Student: What is the target, and where does the binder sit on it?

Tutor: It is the acyl-coenzyme A thioesterase THEM4 from Actinomycetes, possibly just one domain of it. The site is mostly a surface of beta strands, with a neighbouring loop. All structures and binding effects here come from computation rather than laboratory measurement.

Student: The target sequence is: MQARRSGEGVDAQHVFDKRHVGAPGIAHGGAVATVVDDLFGFLLYVVGELAVTRNLNVEYLAPVRLGVPYQCQAELAQRERRKLFMNARVKDQGGLVVVTARALFLTVDVAHFGDEGAATFDMLRRR

The starting binder, a nanobody, is: QVQLVESGGGSVQAGGSLRLSCAASGNIPYIKYMGWFRQGPGKEREGVASIRLNTGNTYYTDSVKGRFTISQDNAKNTIYLQMNSLKPEDTAMYFCAGVAFSSDDVLSPWSYDYWGRGTQVTVSS

Structure prediction before any mutation:
């Protein structure tokens, strides 16, 4: 999945691989959730925050088909002190929303992970 | 999910004022925009005013600029529509709406996902 900055968030086009099958021709729900979580991770990078996931809620509104391109979007909804509230959605080529997701992230200081963790996180926050 | 409940509708003579309220509950921190929409008899639903909750930026349709003011009370998760200098053509069912994503047109009903049941505003000549 190649995500890019777009408007007030990030988006990516994604095609689910047959290796992620859940039912015949349909992507496994866990694979969909992984793509959404990866997109939130990129959004964290774009907004320049080091954070941990507090919760992730994914709603599956329609089947996600294998081999079909989907438009995935994520946006920061609100920042409330250390809380980052993020939304994502997955749309088919016709514009139908097939998945929605919400996540709460908590920002952390680099010192939270010690000196070795701080160096690792600085490397991950490429600018 | 998000629940939206409107109040403050009623009947008023032309030139009068009304203030609508919309109380929001549920997953409120995830909502980026809220707005007011209206639908007159035999007409399509149209945008009246919207507000971006995290910035306070406001948007108005031309026919209400200078007469209507949208505002928010963050502590109460409530938005308001102060309606002054009301005209008979303002008669409509007024709906509160909310959405979690940005769009090119925040006054389009198609940009909003969550809707209240509406409150009637009637302006008599």
């Amino acid at each position: 999945m190649q995500a890019r900055r777009s408007g007030e968030g990030v988006d990516a086009q994604h095609v689910f691989d047959k290796r992620h099958v859940g039912a015949p021709g349909i992507a496994h729900g866990g694979a969909v959730a992984t793509v959404v979580d990866d997109l939130f991770g990129f959004l964290l990078y774009v907004v320049g925050e080091l954070a941990v996931t507090r919760n992730l809620n994914v709603e599956y509104l329609a089947p996600v088909r294998l081999g079909v391109p989907y438009q995935c979007q994520a946006e920061l909804a609100q920042r409330e002190r250390r809380k980052l509230f993020m939304n994502a959605r997955v749309k088919d080529q016709g514009g139908l929303v097939v998945v929605t997701a919400r996540a709460l992230f908590l920002t952390v200081d680099v010192a939270h992970f010690g000196d070795e963790g701080a160096a690792t996180f600085d490397m991950l926050r490429r600018r | 999910q998000v629940q939206l409940v409107e109040s403050g509708g009623g009947s008023v003579q032309a030139g009068g004022s009304l203030r609508l309220s919309c109380a929001a509950s549920g997953n409120i921190p995830y909502i980026k925009y809220m707005g007011w929409f209206r639908q007159g008899p035999g007409k399509e639903r149209e945008g009246v005013a919207s507000i971006r909750l995290n910035t306070g930026n406001t948007y108005y349709t031309d026919s209400v600029k200078g007469r209507f003011t949208i505002s928010q009370d963050n502590a109460k998760n409530t938005i308001y529509l102060q309606m002054n200098s009301l005209k008979p053509e303002d008669t409509a069912m007024y709906f509160c709406a909310g959405v979690a994503f940005s769009s090119d047109d925040v006054l389009s009903p198609w940009s909003y996902d969550y809707w209240g049941r509406g409150t009637q505003v009637t302006v008599s000549s």

Numbering sequentially along each chain, what touches what?

Tutor: In the binder's CDR1, P29 rests on target F85, and Y30 lies against target F85, M86, N87, R102 and A103. Binder K32 forms salt bridges with target E8 and E75, and R52 in CDR2 also pairs with E8. In CDR3, F101 covers target Q73, E75 and N87 through R89, while S102 hydrogen-bonds to E8 and E75.

Student: Each round modifies the best design so far, which we call the reference. Following K32L, how does the binder compare with the starting one?

Tutor: It is predicted to bind worse. Leucine keeps the contact with target A77, but cannot replace lysine's salt bridges or its hydrogen bond to the target L76 backbone. Binder S102 also loses hold of E8. Binder N54 gains hydrogen bonds to the target backbone, but these apparently do not make up for removing a positive charge beside the glutamates.

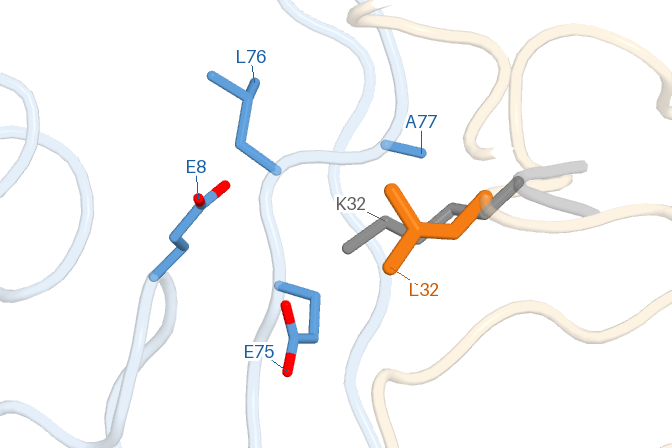
K32L near target E8, E75, L76 and A77, with the old side chain gray, the new one orange and target residues blue. Only one of the repeated predictions is pictured each time, with dashes for its possible hydrogen bonds; the text follows the consensus of the predictions, so the two can differ.

Student: Would Y30M/N54G be preferred over the reference?

Tutor: No, the predictions favor the reference. Methionine keeps the backbone hydrogen bond to target N87, but leans on A77 instead of filling the tyrosine's patch, and binder P29 loses contact with F85. Binder N54 only grazed A77, and glycine makes no lasting contact. I suspect the missing ring, although the substitutions are not separated.

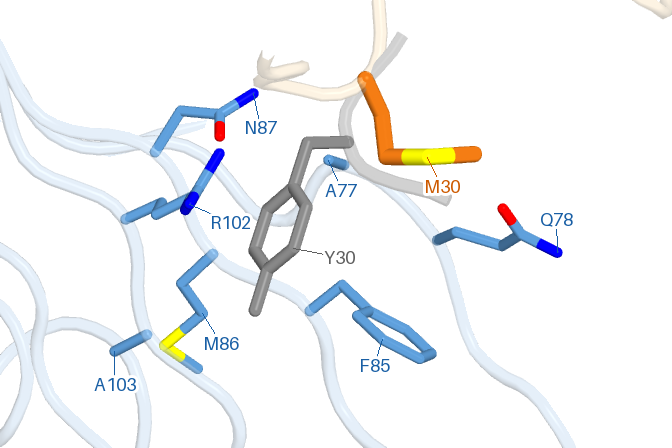
Y30M with target A77, Q78, F85, M86, N87, R102 and A103.

Student: Does I31V bind more or less avidly?

Tutor: More avidly, by prediction, so it becomes the reference. Neither side chain has a steady contact with the target, so contacts do not explain this. The smaller valine may help CDR1 settle.

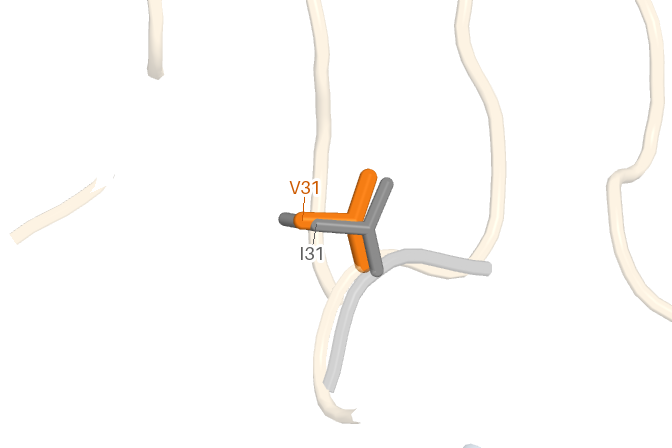
I31V, with no target residue close enough to draw.

Student: Were this new reference to carry K32Y/R52K, how would it fare?

Tutor: Likely far worse, and no reliable bound structure emerges. Both original residues formed salt bridges with target E8, and K32 also reached E75. Tyrosine removes a charge, while lysine keeps one but lacks arginine's reach and forked tip. Either could disrupt the pairing.

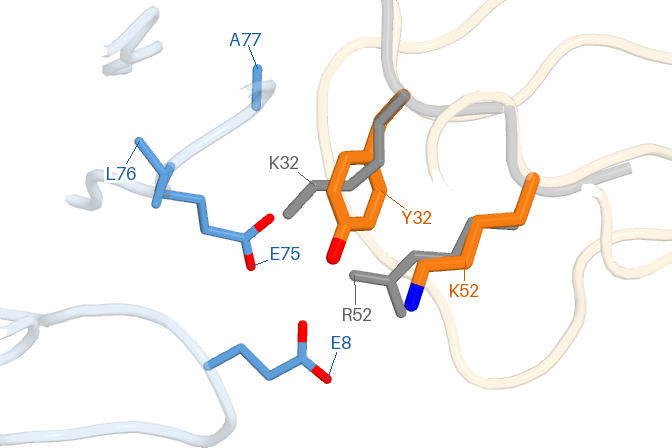
K32Y/R52K with target E8, E75, L76 and A77.

Student: Which direction does binding move with P29V?

Tutor: Sharply downward in the prediction. Valine still touches target F85, as proline did, and adds Q78, so lost contact is not the explanation. Proline restricts the backbone and may hold CDR1 in a useful shape.

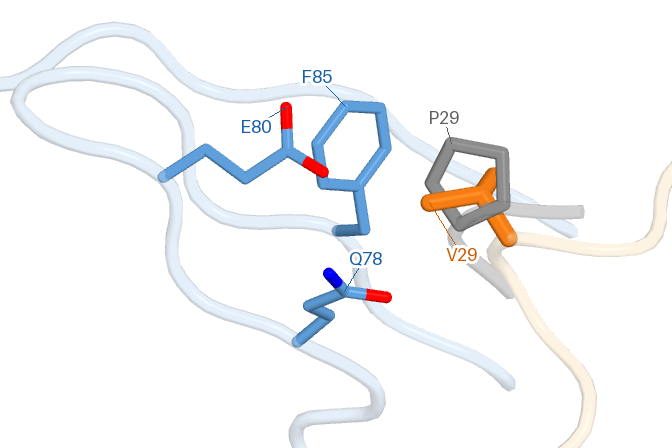
P29V with target Q78, E80 and F85.

Student: Following I28V/N54S, how does the binder compare?

Tutor: It is predicted to bind better, and both substitutions are carried forward. I28 had no steady target contact, but now binder V28, P29 and V31 all hydrogen-bond through their backbones to target Q78. Serine at 54 brushes A77 and Q78, where asparagine brushed only A77. Smaller side chains may let the loop approach Q78, though neither substitution can take the credit alone.

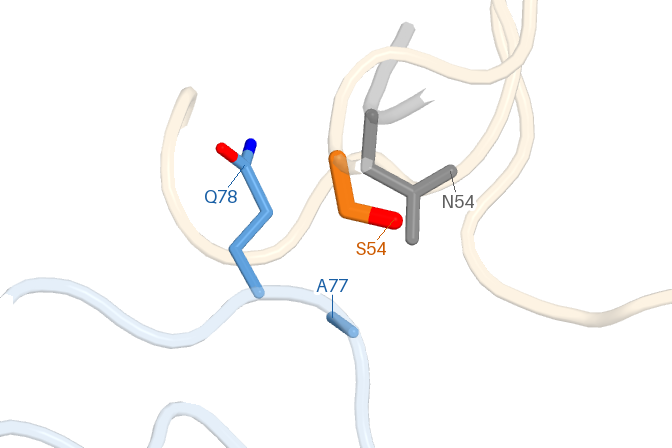
N54S with target A77 and Q78.

Student: Would Y30H/V31I be preferred?

Tutor: No, it is expected to bind far worse. The binder shifts, and histidine sits against target A77, Q78 and F85, giving up M86, R102 and A103. It hydrogen-bonds to Q78, but the backbone bonds from binder positions 28, 29 and 31 to Q78 disappear. A new salt bridge from binder D113 to target R89 does not rescue it. The smaller polar ring and the restored isoleucine, already disfavored earlier, may both contribute.

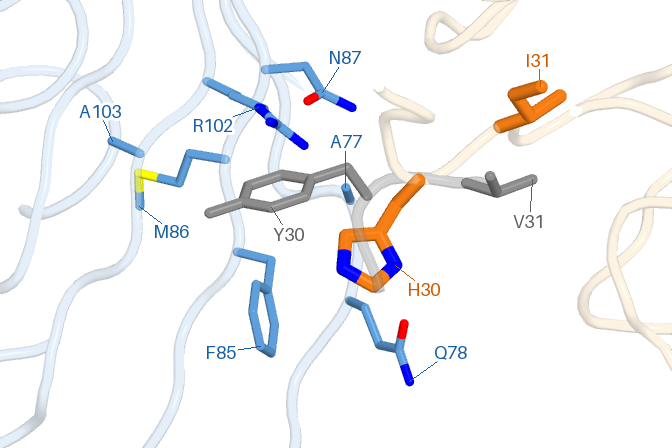
Y30H/V31I with target A77, Q78, F85, M86, N87, R102 and A103.

Student: Is Y33N/S102Q a more or less avid binder?

Tutor: Much less avid, as modelled, with no dependable placement on the target. Binder Y33 only skimmed target E8, whereas S102 hydrogen-bonded to E8 and E75. Glutamine may be too long for that spot, or losing the tyrosine may unsettle the binder itself.

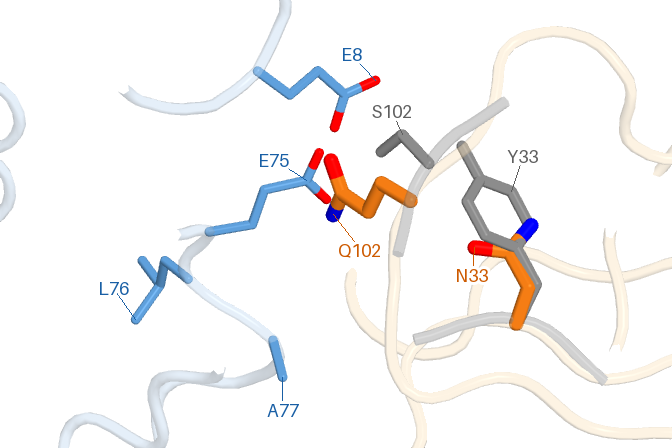
Y33N/S102Q laid onto the earlier design's pose, with target E8, E75, L76 and A77.

Student: How would F101N/S102R fare?

Tutor: Likely far worse, again without a trustworthy complex. Binder F101 spread across target Q73 through E75 and N87 through R89, a surface that small, polar asparagine could hardly cover. The serine's hydroxyl goes at the same time, so the blame cannot be divided.

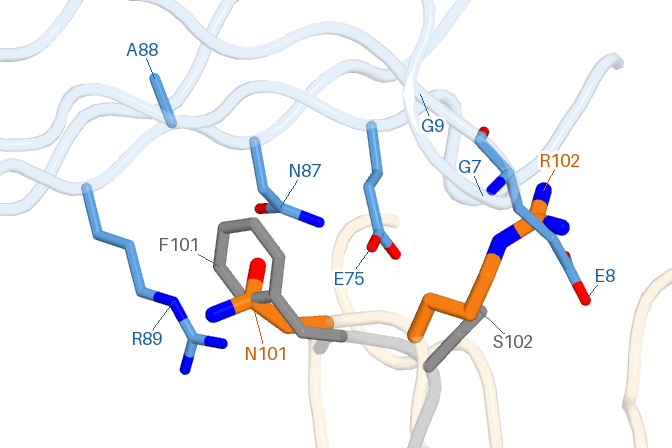
F101N/S102R laid onto the earlier design's pose, with target G7, E8, G9, E75, N87, A88 and R89.

Student: Which way does binding move with S102R alone?

Tutor: Steeply downward, according to the prediction. Arginine forms salt bridges with target D11 and E75 and a hydrogen bond to the S6 backbone. However, the serine's bond to E8 is gone, as are those from binder K32 to target L76 and binder Q1 to target E59. A complementary charge seems not to compensate for a poorer fit. This substitution alone could also account for the previous round.

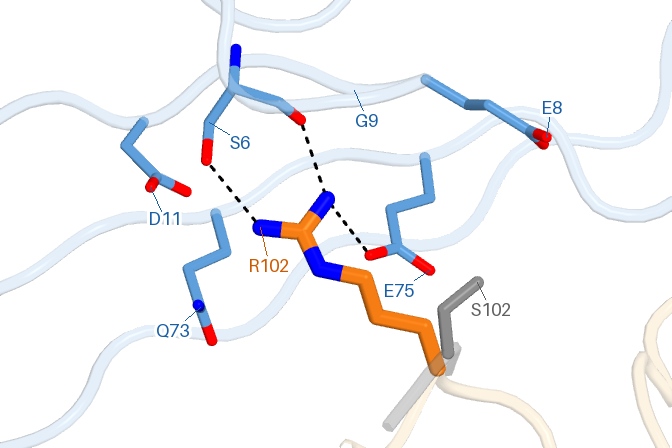
S102R with target S6, E8, G9, D11, Q73 and E75.

Student: Following Y30L/L53K, how does it compare with the reference?

Tutor: Predicted binding is far worse, and its position on the target is uncertain. Leucine is hydrophobic but lacks the flat face that tyrosine laid against the patch around target F85. Binder L53 scarcely reached target Q78, yet putting a charge there could matter too.

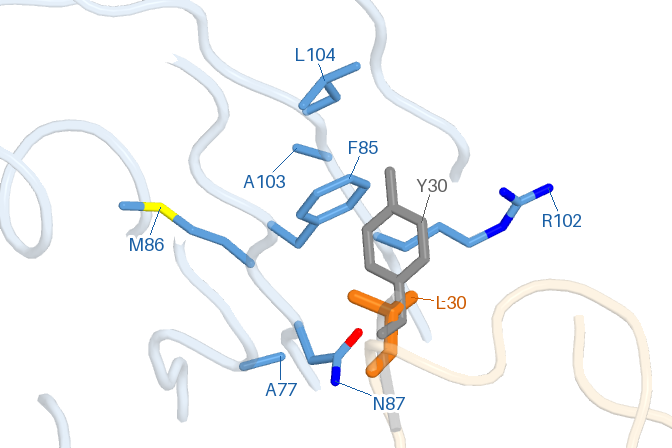
Y30L with target A77, F85, M86, N87, R102, A103 and L104.

Student: Would V28T/S102V be preferred?

Tutor: No, the reference is predicted to bind far better, and the variant finds no convincing pose. Binder V28 bonded to target Q78 through its backbone, which threonine could in principle also do. Valine at 102 has no hydroxyl to offer the target's glutamates, making it the likelier culprit.

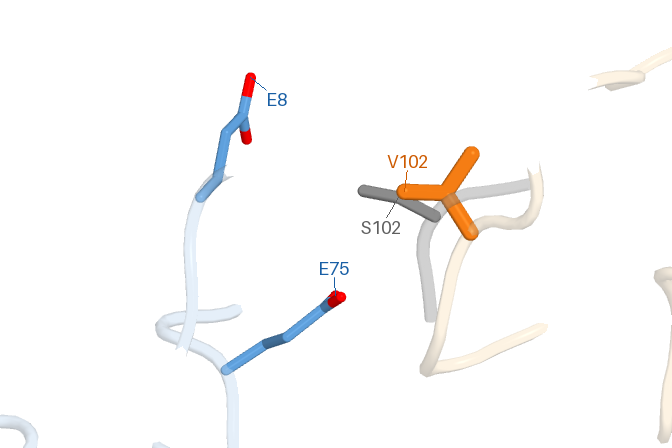
S102V with target E8 and E75.

Student: Does Y30F/S102M bind more or less avidly?

Tutor: Far less avidly in the prediction, with no credible bound arrangement. Phenylalanine keeps the ring that lay against the target F85 patch and drops only its hydroxyl. Methionine replaces serine's hydrogen bonding to E8 and E75 with nonpolar bulk. That looks more disruptive, but this pair cannot establish it.

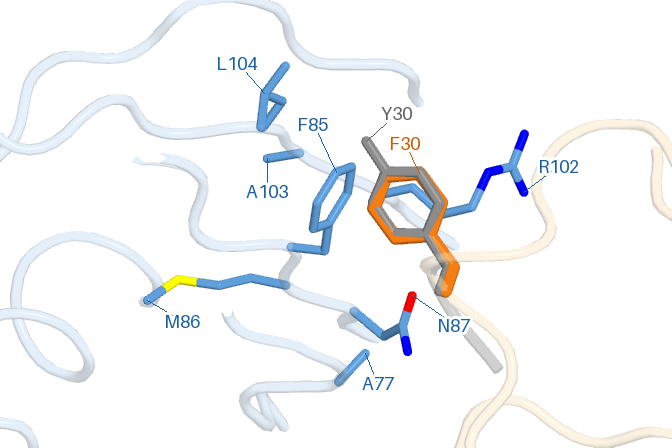
Y30F with target A77, F85, M86, N87, R102, A103 and L104.

Student: Were the binder to carry just S102N, how would it fare?

Tutor: Likely far worse, with no reliable complex to inspect. Asparagine can hydrogen-bond, so polarity alone seems insufficient. Serine's small size and the exact placement of its hydroxyl by target E8 and E75 probably matter, which fits every replacement tried there.

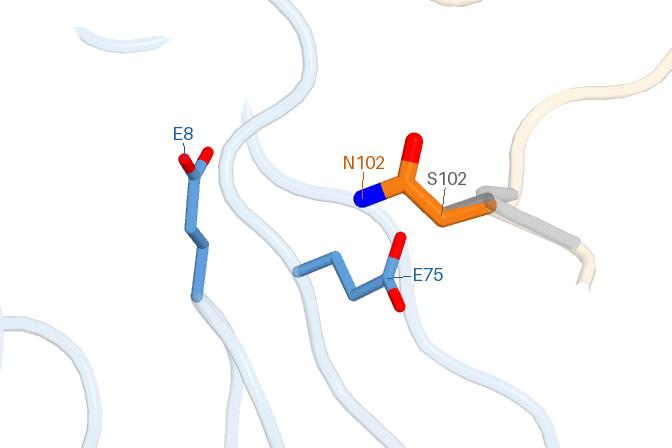
S102N with target E8 and E75.

Student: Which direction does binding move with Y30F/T55N?

Tutor: Upward in the prediction, making this the reference. Phenylalanine keeps tyrosine's contacts with target F85, M86, N87, R102 and A103, and the backbone bond to N87. Binder position 55 has no steady target contact before or after, and binder Q1 loses its bond to target E59. The contacts explain neither the gain nor which substitution supplies it. Still, Y30F is tolerated here, which points to S102M as the earlier problem.

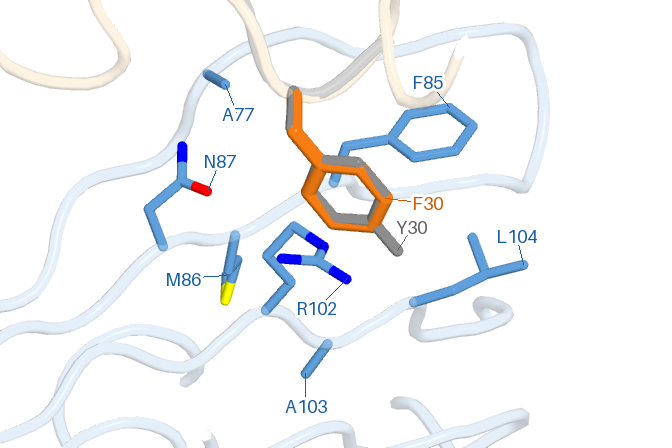
Y30F with target A77, F85, M86, N87, R102, A103 and L104.

Student: Which design is best overall?

Tutor: The one carrying I28V/Y30F/I31V/N54S/T55N. It is predicted to bind far better than the start, with a confidently modelled interface.

Its sequence is: QVQLVESGGGSVQAGGSLRLSCAASGNVPFVKYMGWFRQGPGKEREGVASIRLSNGNTYYTDSVKGRFTISQDNAKNTIYLQMNSLKPEDTAMYFCAGVAFSSDDVLSPWSYDYWGRGTQVTVSS

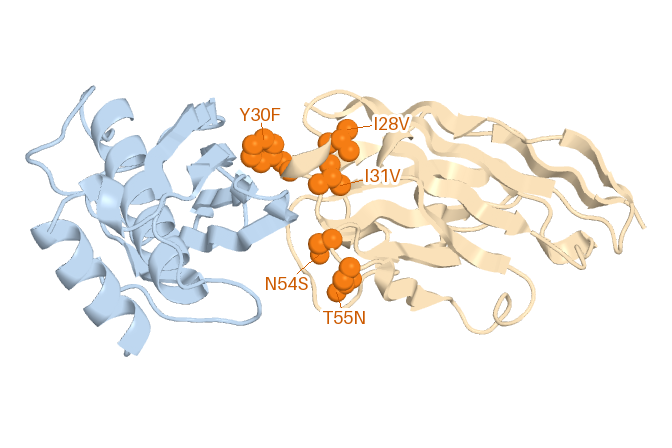
The whole final complex, with the target pale blue, the binder pale orange and side chains that differ from the start as orange spheres.

Student: So what does this target want from a binder?

Tutor: The predictions favor a large aromatic ring, phenylalanine or tyrosine, at binder position 30, against the patch formed by target F85, M86, N87, R102 and A103. Around it they favor proline at 29 and valines at 28 and 31, with the loop's backbone bonded to target Q78. The best design also has serine at 54 and asparagine at 55, though neither is tested alone.

At target E8 and E75, they favor a positive lysine at binder position 32 and a small serine at 102. Binder R52, paired with E8, and F101, lying across the strands, are worth keeping, although each is changed only alongside another residue.

They argue against removing the charge at 32, replacing the proline, enlarging residue 102, or putting methionine, leucine or histidine at 30, the last three seen only in paired substitutions. New contacts, even salt bridges, do not assure better predicted binding when they displace an existing fit.